The starting design is an antibody Fv directed at a SirA family protein from Shewanella.

Target sequence: MTFIDLTHYRCPLALVKLKMALKQLPSGDVLRVQLKDSGSRQDVPRFLEKANWQYVEIQNDAEILVLSITRGD

Starting design: VH: QVQLVQSGAEVKKPGASVKVSCKASGYTFTDQWIHWVRQAPGQGLEWMGYIKPDNGDTKYHQNFKDRVTMTRDTSISTAYMELSRLRSDDTAVYYCARERDENSEFSPLHYWGQGTTVTVSS VL: DIVMSQSPSSLSASVGDRVTITCKSSQSIDLMGQGINVLAWYQQKPGKSPKLLIYFADFTASGVPDRFSGSGSGTDFTLTISSLQPEDFATYYCQQSYSGYTFGQGTKLEIK

Computed backbone of the complex, before any changes:
């Protein structure tokens, strides 16, 4: 499992950093990402869905969004 | 509901200054940057700059840097744009706009004021 | 400044038509080469403020009908209206925010 904390980034830079991390993710591995910025919390799920990435919400409250993203093959 | 309401139309002589106001409501004024964009009659949109309402920091487009001043009054949730040494080609509609939910120099402009017509004529 | 060039300057179309408008930037607006293109599309009707349609090249803004879509990358971008409606007659502007903010010159869409 790879972990990335993007809570200090705003969109679109959070998206840029996420895409860079996903490119490095081994097949079958999991990336856990933390997001805080309201733009990032809207746009990251939209990007994942458009690009057909599998993900689940680990935590979603007023303070933080945590996603677990799986690289299929 | 986010709303930006601008001050009324202005008629000015060349060499004068104009100060346009933009009163924000429906959100926490200090959370989002305010941009100013103008549009001359029959022309396209021209970005002038932005202000960060929380600390007053600004960025101006090079074309306006020596004539524009952007300020705000957080006690009344109002941003201001002042353009000095007016010329006839400053005749335009001036818009304030709030970025989308990000605080970023890359953000799109989602909420717009109704516009303020400034006419500069002799 | 990054120059944004739109094509065509104007076009006439009928209700129900598929319409495309293109926008070309003078340099790449792709953040760090990661496919995040900081390009927005706006609709403006006469006497009204611009309305955001598309951001980051292909994300649809809240409340925008699904007949509007954006595509493209790097320097070449397209706004598509899949089935033109009477309320879509307007001027359309692209805008980059990669380095400052610059707008295209606009594309006026008229009904036949």
């Amino acid at each position: 499992m790879t972990f990335i904390d993007l809570t200090h980034y705003r969109c679109p830079l959070a998206l840029v950093k996420l895409k860079m991390a996903l490119k490095q993710l081994p097949s079958g591995d999991v990336l856990r990402v933390q997001l805080k910025d309201s733009g990032s919390r809207q746009d990251v799920p939209r990007f994942l869905e458009k690009a057909n990435w599998q993900y689940v919400e680990i935590q979603n409250d007023a303070e933080i969004l945590v996603l677990s993203i799986t690289r299929g093959d | 509901q986010v709303q930006l309401v601008q001050s009324g139309a202005e008629v000015k002589k060349p060499g004068a200054s104009v100060k346009v106001s933009c009163k924000a409501s429906g959100y926490t004024f200090t959370d989002q940057w305010i941009h100013w964009v103008r549009q001359a009659p029959g022309q396209g949109l021209e970005w002038m700059g932005y202000i960060k309402p929380d600390n007053g920091d600004t960025k101006y487009h090079q074309n306006f840097k020596d004539r524009v001043t952007m300020t705000r009054d957080t006690s009344i949730s109002t941003a201001y744009m002042e353009l000095s040494r007016l010329r006839s080609d400053d005749t335009a509609v001036y818009y304030c706009a709030r970025e989308r939910d990000e605080n970023s120099e890359f953000s799109p402009l989602h909420y717009w004021g109704q516009g303020t017509t400034v006419t500069v004529s002799s | 400044d990054i120059v944004m060039s739109q094509s065509p300057s104007s076009l006439s179309a009928s209700v129900g038509d598929r319409v495309t408008i293109t926008c070309k930037s003078s340099q790449s607006i792709d953040l760090m080469g990661q496919g995040i293109n900081v390009l927005a599309w706006y609709q403006q009707k006469p006497g009204k403020s611009p309305k955001l349609l598309i951001y980051f090249a292909d994300f649809t803004a809240s409340g925008v009908p699904d007949r509007f879509s954006g595509s493209g990358s790097g320097t070449d971008f397209t706004l598509t209206i899949s089935s033109l409606q009477p309320e879509d007659f307007a001027t359309y502007y692209c805008q980059q925010s990669y380095s400052g903010y610059t707008f295209g010159q606009g594309t006026k869409l008229e009904i036949k």

Numbering is sequential along each chain. Binder residues are marked VH or VL, and unmarked residues belong to the target.

CDR-L1 lies along a target helix, where VL L31, M32, Q34 and I36 gather around target V16. VL Y55, a framework residue, hydrogen-bonds to D43 and R46 on a second helix, which CDR-L2 also contacts. CDR-H3 meets the target loop from R10 to P12, and VH R100 forms a salt bridge with D43. All structures, and all gains, losses and neutral effects, are computational estimates rather than measurements.

## Design 1: VL I36→V

VL I36→V can be regarded as a predicted upgrade to binding. Isoleucine rests against P12, L15, V16 and K19, and valine keeps all but P12 in this model. The smaller branched side chain may fit more easily against the helix, although no new contact accounts for the gain. This becomes the working design.

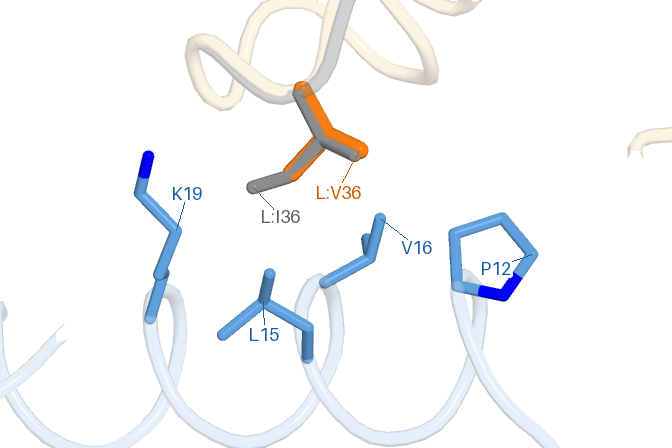
VL I36→V beside P12, L15, V16 and K19, with the old side chain gray, the new one orange and target residues blue. Throughout, dashed lines are the polar contacts of just the one model drawn; only those that persist from model to model count as bonds in the text.

## Design 2: VH R100→L + VH S104→Y

With VH R100→L + VH S104→Y, predicted binding comes out far weaker than for the working design. Leucine gives up arginine's salt bridge to D43 and hydrogen bond to Q42. Tyrosine only grazes the target loop, as serine does. The pose shifts, and packing is lost between VH E102 and target C11 and between VH F106 and target L13. The missing charge pair is a plausible cause, but the two changes cannot be separated. Neither is kept.

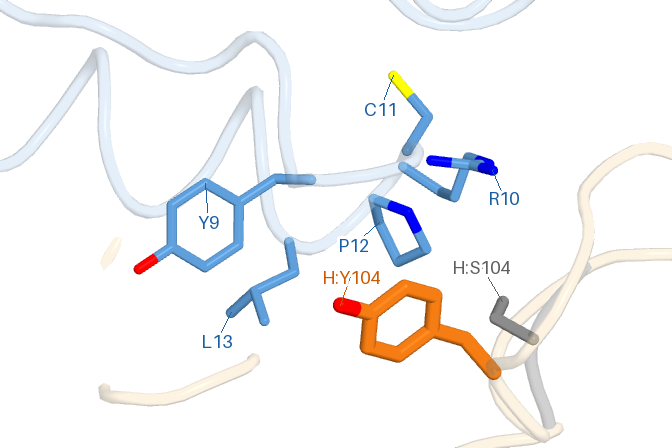
VH S104→Y beside target residues Y9 to L13.

## Design 3: VH H110→Y + VL G35→D

Computed against the working design, VH H110→Y + VL G35→D is positive for binding. VL G35 scarcely reaches K19, whereas VL D35 makes a backbone hydrogen bond to it, and its negative charge may suit this lysine-rich helix. VH position 110 has no lasting target contact before or after. Elsewhere, VH D101 gains hydrogen bonds to R10 and S38 but nears the like-charged D37, and VH R100 loses its bond to Q42. Neither change can be credited alone, and both are carried forward.

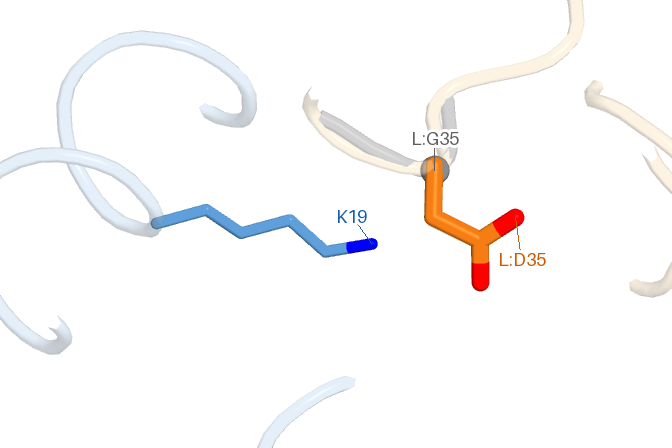
VL G35→D beside target K19.

## Design 4: VH F106→Y

This design carries VH F106→Y and roughly matches the working design in predicted binding. Phenylalanine lies against P12 and L13, while tyrosine retains only P12. Either ring can cover the proline, and the hydroxyl appears to add nothing. Phenylalanine stays.

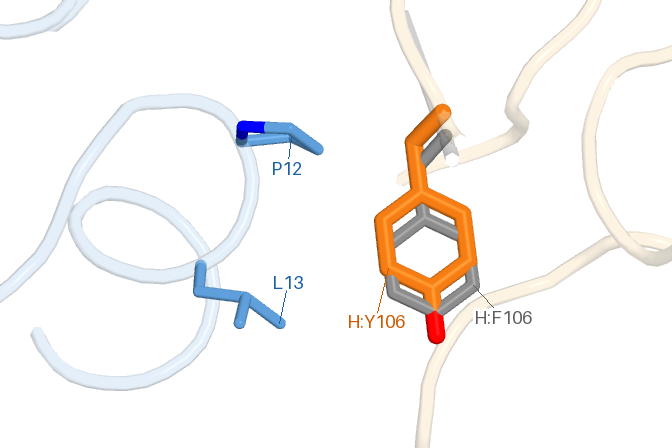
VH F106→Y beside target P12 and L13.

## Design 5: VH Q32→Y

VH Q32→Y amounts to an upgrade in modelled binding. In CDR-H1, glutamine makes no persistent target contact, and tyrosine merely brushes S38. The neighbouring CDR-H3 adjusts: VH D101 takes over packing against C11 from VH E102 and loses its bonds to R10 and S38, while both residues approach acidic target groups. These contacts do not readily explain the gain, though the ring may help support the loop. The change joins the working design.

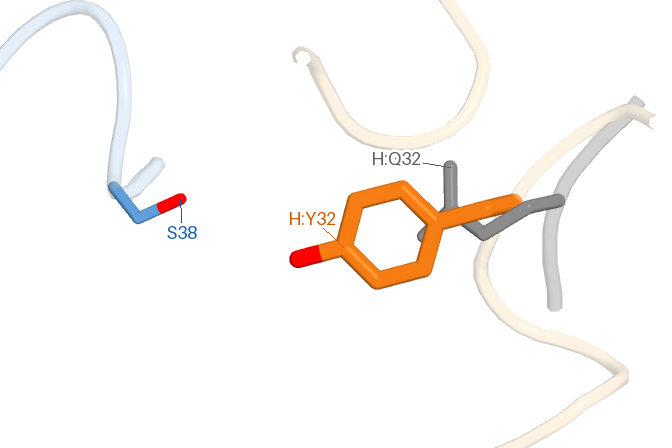
VH Q32→Y beside target S38.

## Design 6: VL Y55→R

With VL Y55→R, binding is predicted to be far weaker than for the working design. Tyrosine lies against D43 and hydrogen-bonds to both D43 and R46. Arginine forms a salt bridge with D43 but brings its positive charge close to R46, and VH E102 loses a hydrogen bond to S38. A neutral hydroxyl, able to donate and accept, probably suits these adjacent opposite charges better. Tyrosine is retained.

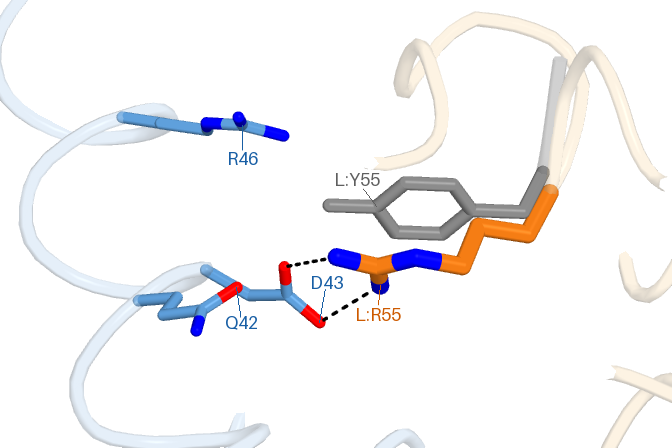
VL Y55→R beside target Q42, D43 and R46.

## Design 7: VL G33→R + VL V36→F

For VL G33→R + VL V36→F, the computed outcome is strongly negative relative to the working design. VL position 33 only skims K23 with either residue. Valine, which in the current model meets P12, L15, V16 and K19, gives way to a ring that misses K19. VL L31 also parts from P12, and VH F106 from L13. The ring may crowd the helix, or arginine may disturb CDR-L1 by replacing a flexible glycine near target lysines. Both changes are dropped.

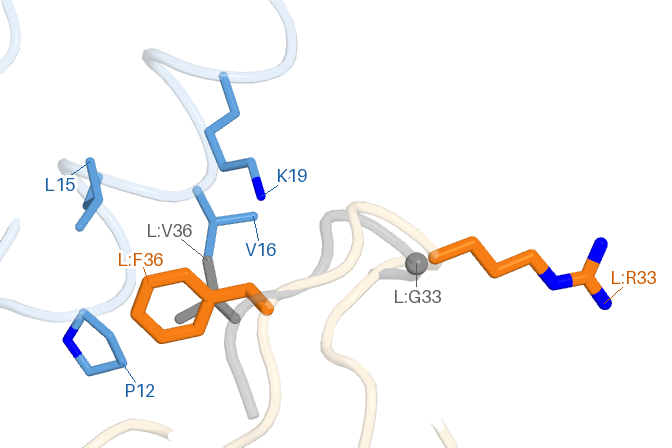
VL G33→R + VL V36→F with target P12, L15, V16 and K19.

## Design 8: VH S104→W

The binder carrying VH S104→W is predicted to underperform the working design by a wide margin. Serine now hydrogen-bonds to the backbone of C11. Tryptophan exchanges that bond for packing against P12 and L13, while VH D101 loses C11 and VH E102 loses S38. A small polar residue seems to seat CDR-H3 better than added hydrophobic surface does, and serine remains.

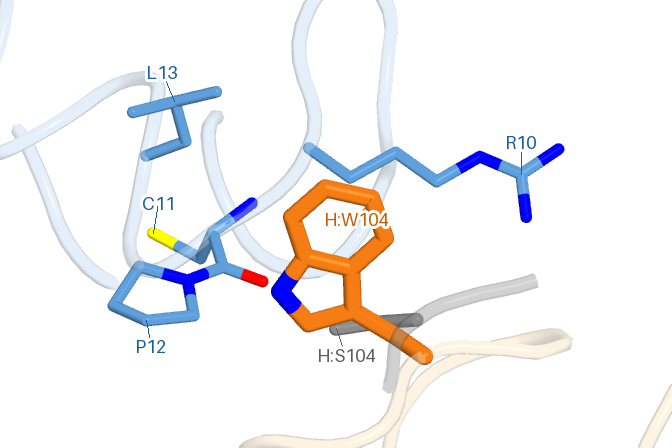
VH S104→W beside target R10, C11, P12 and L13.

## Design 9: VL Y55→E

VL Y55→E represents a large predicted downgrade from the working design. The variant cannot be placed reliably on the target, so its contacts are unknown. Glutamate removes the ring and hydroxyl that engage D43 and R46, and would presumably be repelled by D43. With either charge faring poorly here, tyrosine stays.

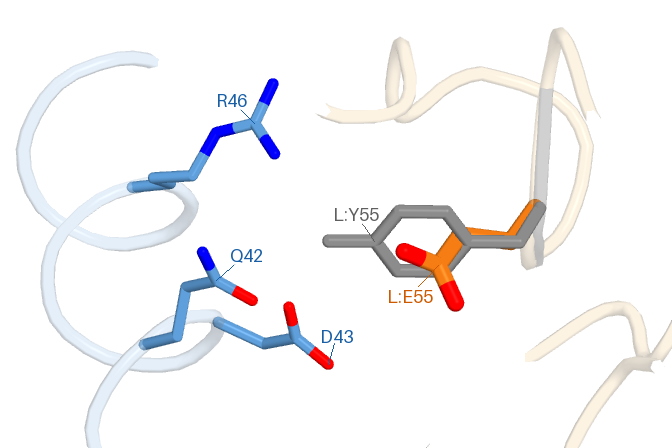
VL Y55→E, laid onto the earlier design's pose, beside target Q42, D43 and R46.

## Design 10: VH Y32→N

With VH Y32→N, computed binding comes out weaker than for the working design. The light touch on S38 disappears, as do the VH E102 bond to S38 and the VH D101 packing against C11. Asparagine, an amide like the original glutamine, may lack the bulk to support CDR-H3. The change is not kept.

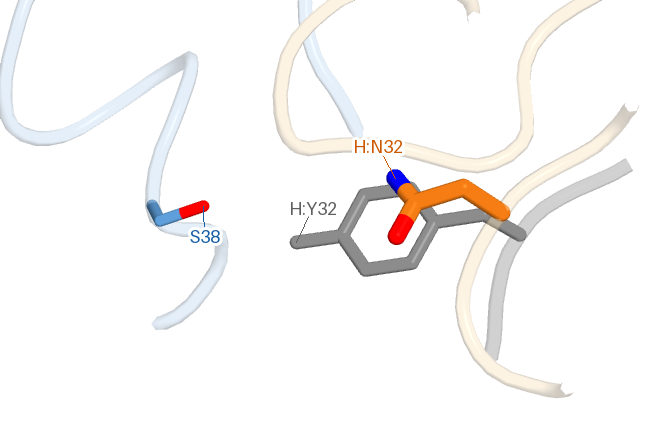
VH Y32→N beside target S38.

## Design 11: VL L31→F

Computed against the working design, VL L31→F is negative for binding. Leucine sits against P12 and V16. Phenylalanine keeps both and reaches L13, but VH F106 loses its own contact with L13. The larger side chain may therefore displace a neighbour from surface that is already covered. Leucine is retained.

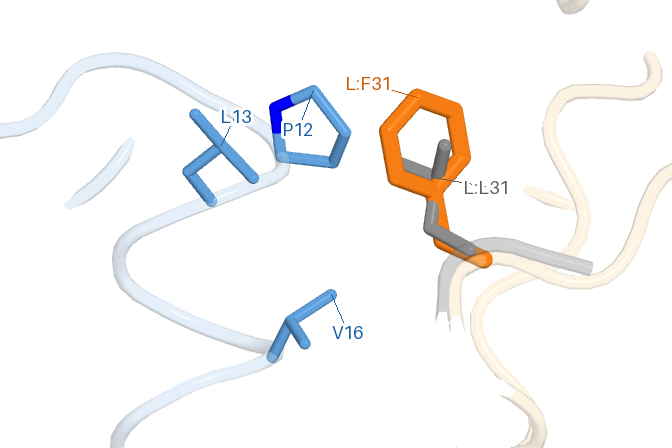
VL L31→F beside target P12, L13 and V16.

## Design 12: VH S107→L

This design carries VH S107→L and falls short of the working design in predicted binding. Serine has no stable target contact, whereas leucine reaches C11. However, VH D101 loses C11 and VH E102 loses its bond to S38. Despite some added packing elsewhere, rearranging CDR-H3 appears to cost more than it returns. Serine stays.

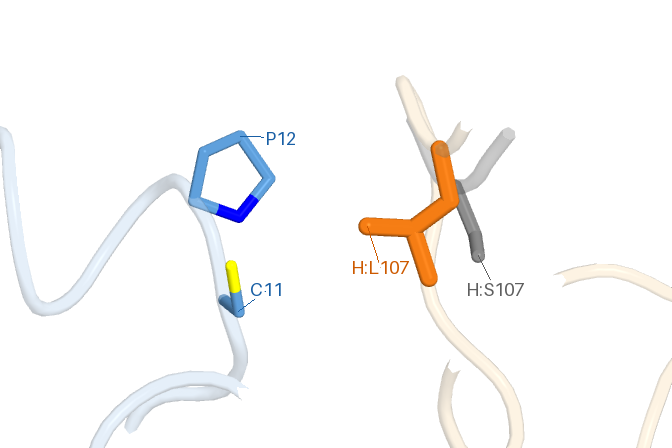
VH S107→L beside target C11 and P12.

## Design 13: VL L31→Y

VL L31→Y is a large downgrade from the working design in modelled binding. Tyrosine meets P12 and V16 as leucine does, but VH F106 loses L13, VL M32 loses M20 and VH E102 loses S38. Both aromatic replacements seem too bulky here, and a hydroxyl on this nonpolar patch may add a further penalty. Leucine remains.

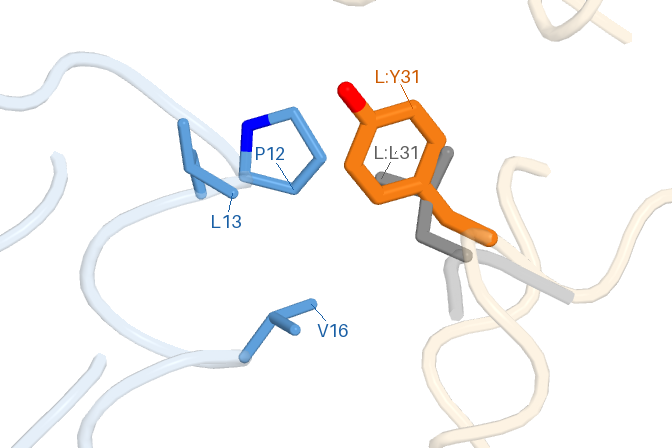
VL L31→Y beside target P12, L13 and V16.

## Design 14: VH Y32→F

With VH Y32→F, predicted binding comes out about equal to that of the working design. The marginal contact with S38 lapses, and VH N103 gains packing against R10. Since both aromatic residues do better than glutamine or asparagine, the ring probably matters more than the hydroxyl. The working design keeps tyrosine.

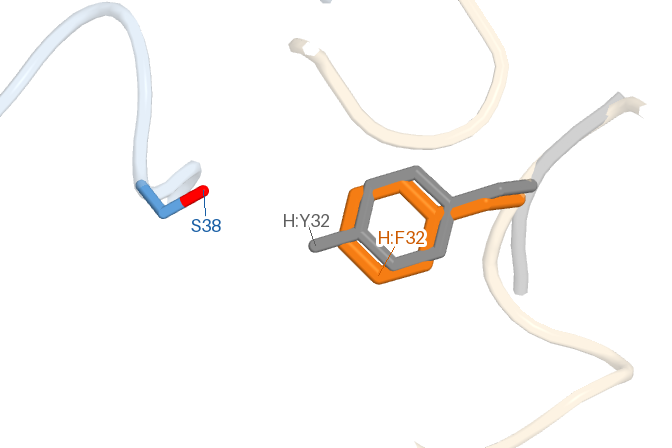
VH Y32→F beside target S38.

## Design 15: VH R100→L + VH E102→P

For VH R100→L + VH E102→P, the computed outcome is strongly negative relative to the working design. Leucine loses the D43 salt bridge and only grazes Q42. Proline rests against G39 and removes a negative charge near D37, but forfeits the hydrogen bond to S38. CDR-L1 also loses some packing. Both designs containing VH R100→L fare very poorly, which points to the salt bridge, although neither isolates it. Neither change is kept.

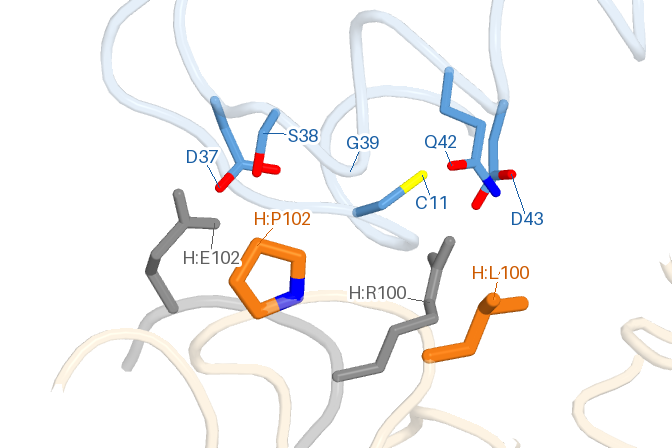
VH R100→L + VH E102→P with target C11, D37, S38, G39, Q42 and D43.

## Overall ranking and target preferences

Design 5 is the best of the series, with designs 4 and 14 each showing that a hydroxyl can make little difference. It combines VH Q32→Y + VH H110→Y + VL G35→D + VL I36→V, is predicted to bind far better than the starting design, and has a confidently modelled interface.

Final design: VH: QVQLVQSGAEVKKPGASVKVSCKASGYTFTDYWIHWVRQAPGQGLEWMGYIKPDNGDTKYHQNFKDRVTMTRDTSISTAYMELSRLRSDDTAVYYCARERDENSEFSPLYYWGQGTTVTVSS VL: DIVMSQSPSSLSASVGDRVTITCKSSQSIDLMGQDVNVLAWYQQKPGKSPKLLIYFADFTASGVPDRFSGSGSGTDFTLTISSLQPEDFATYYCQQSYSGYTFGQGTKLEIK

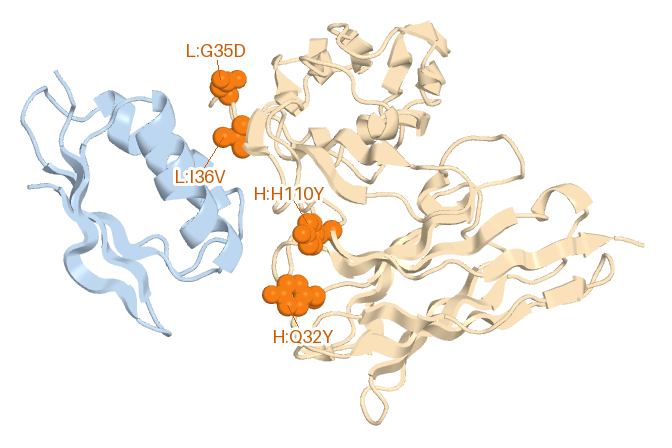
The whole final complex, with the target pale blue, the binder pale orange and side chains that differ from the start as orange spheres.

On the nonpolar patch around P12, L13, L15 and V16, the predictions favor compact aliphatic side chains at VL 31 and VL 36, with either phenylalanine or tyrosine at VH 106. At its edge, VL Q34 and VL D35 supply hydrogen bonds to the target lysines. On the helix bearing D43 and R46, they favor a neutral tyrosine at VL 55 and, less directly, arginine at VH 100, with VL F59 packing alongside and VL D58 pairing with K50. Near C11 and S38, they favor serines at VH 104 and VH 107 and an aromatic ring at VH 32.

The predictions argue against a charge at VL 55, aromatic bulk at VL 31 and large residues at VH 104 or VH 107. Paired changes also suggest caution about enlarging VL 36 or removing VH R100. On this target, a new contact tends not to pay when it unseats those of neighbouring residues.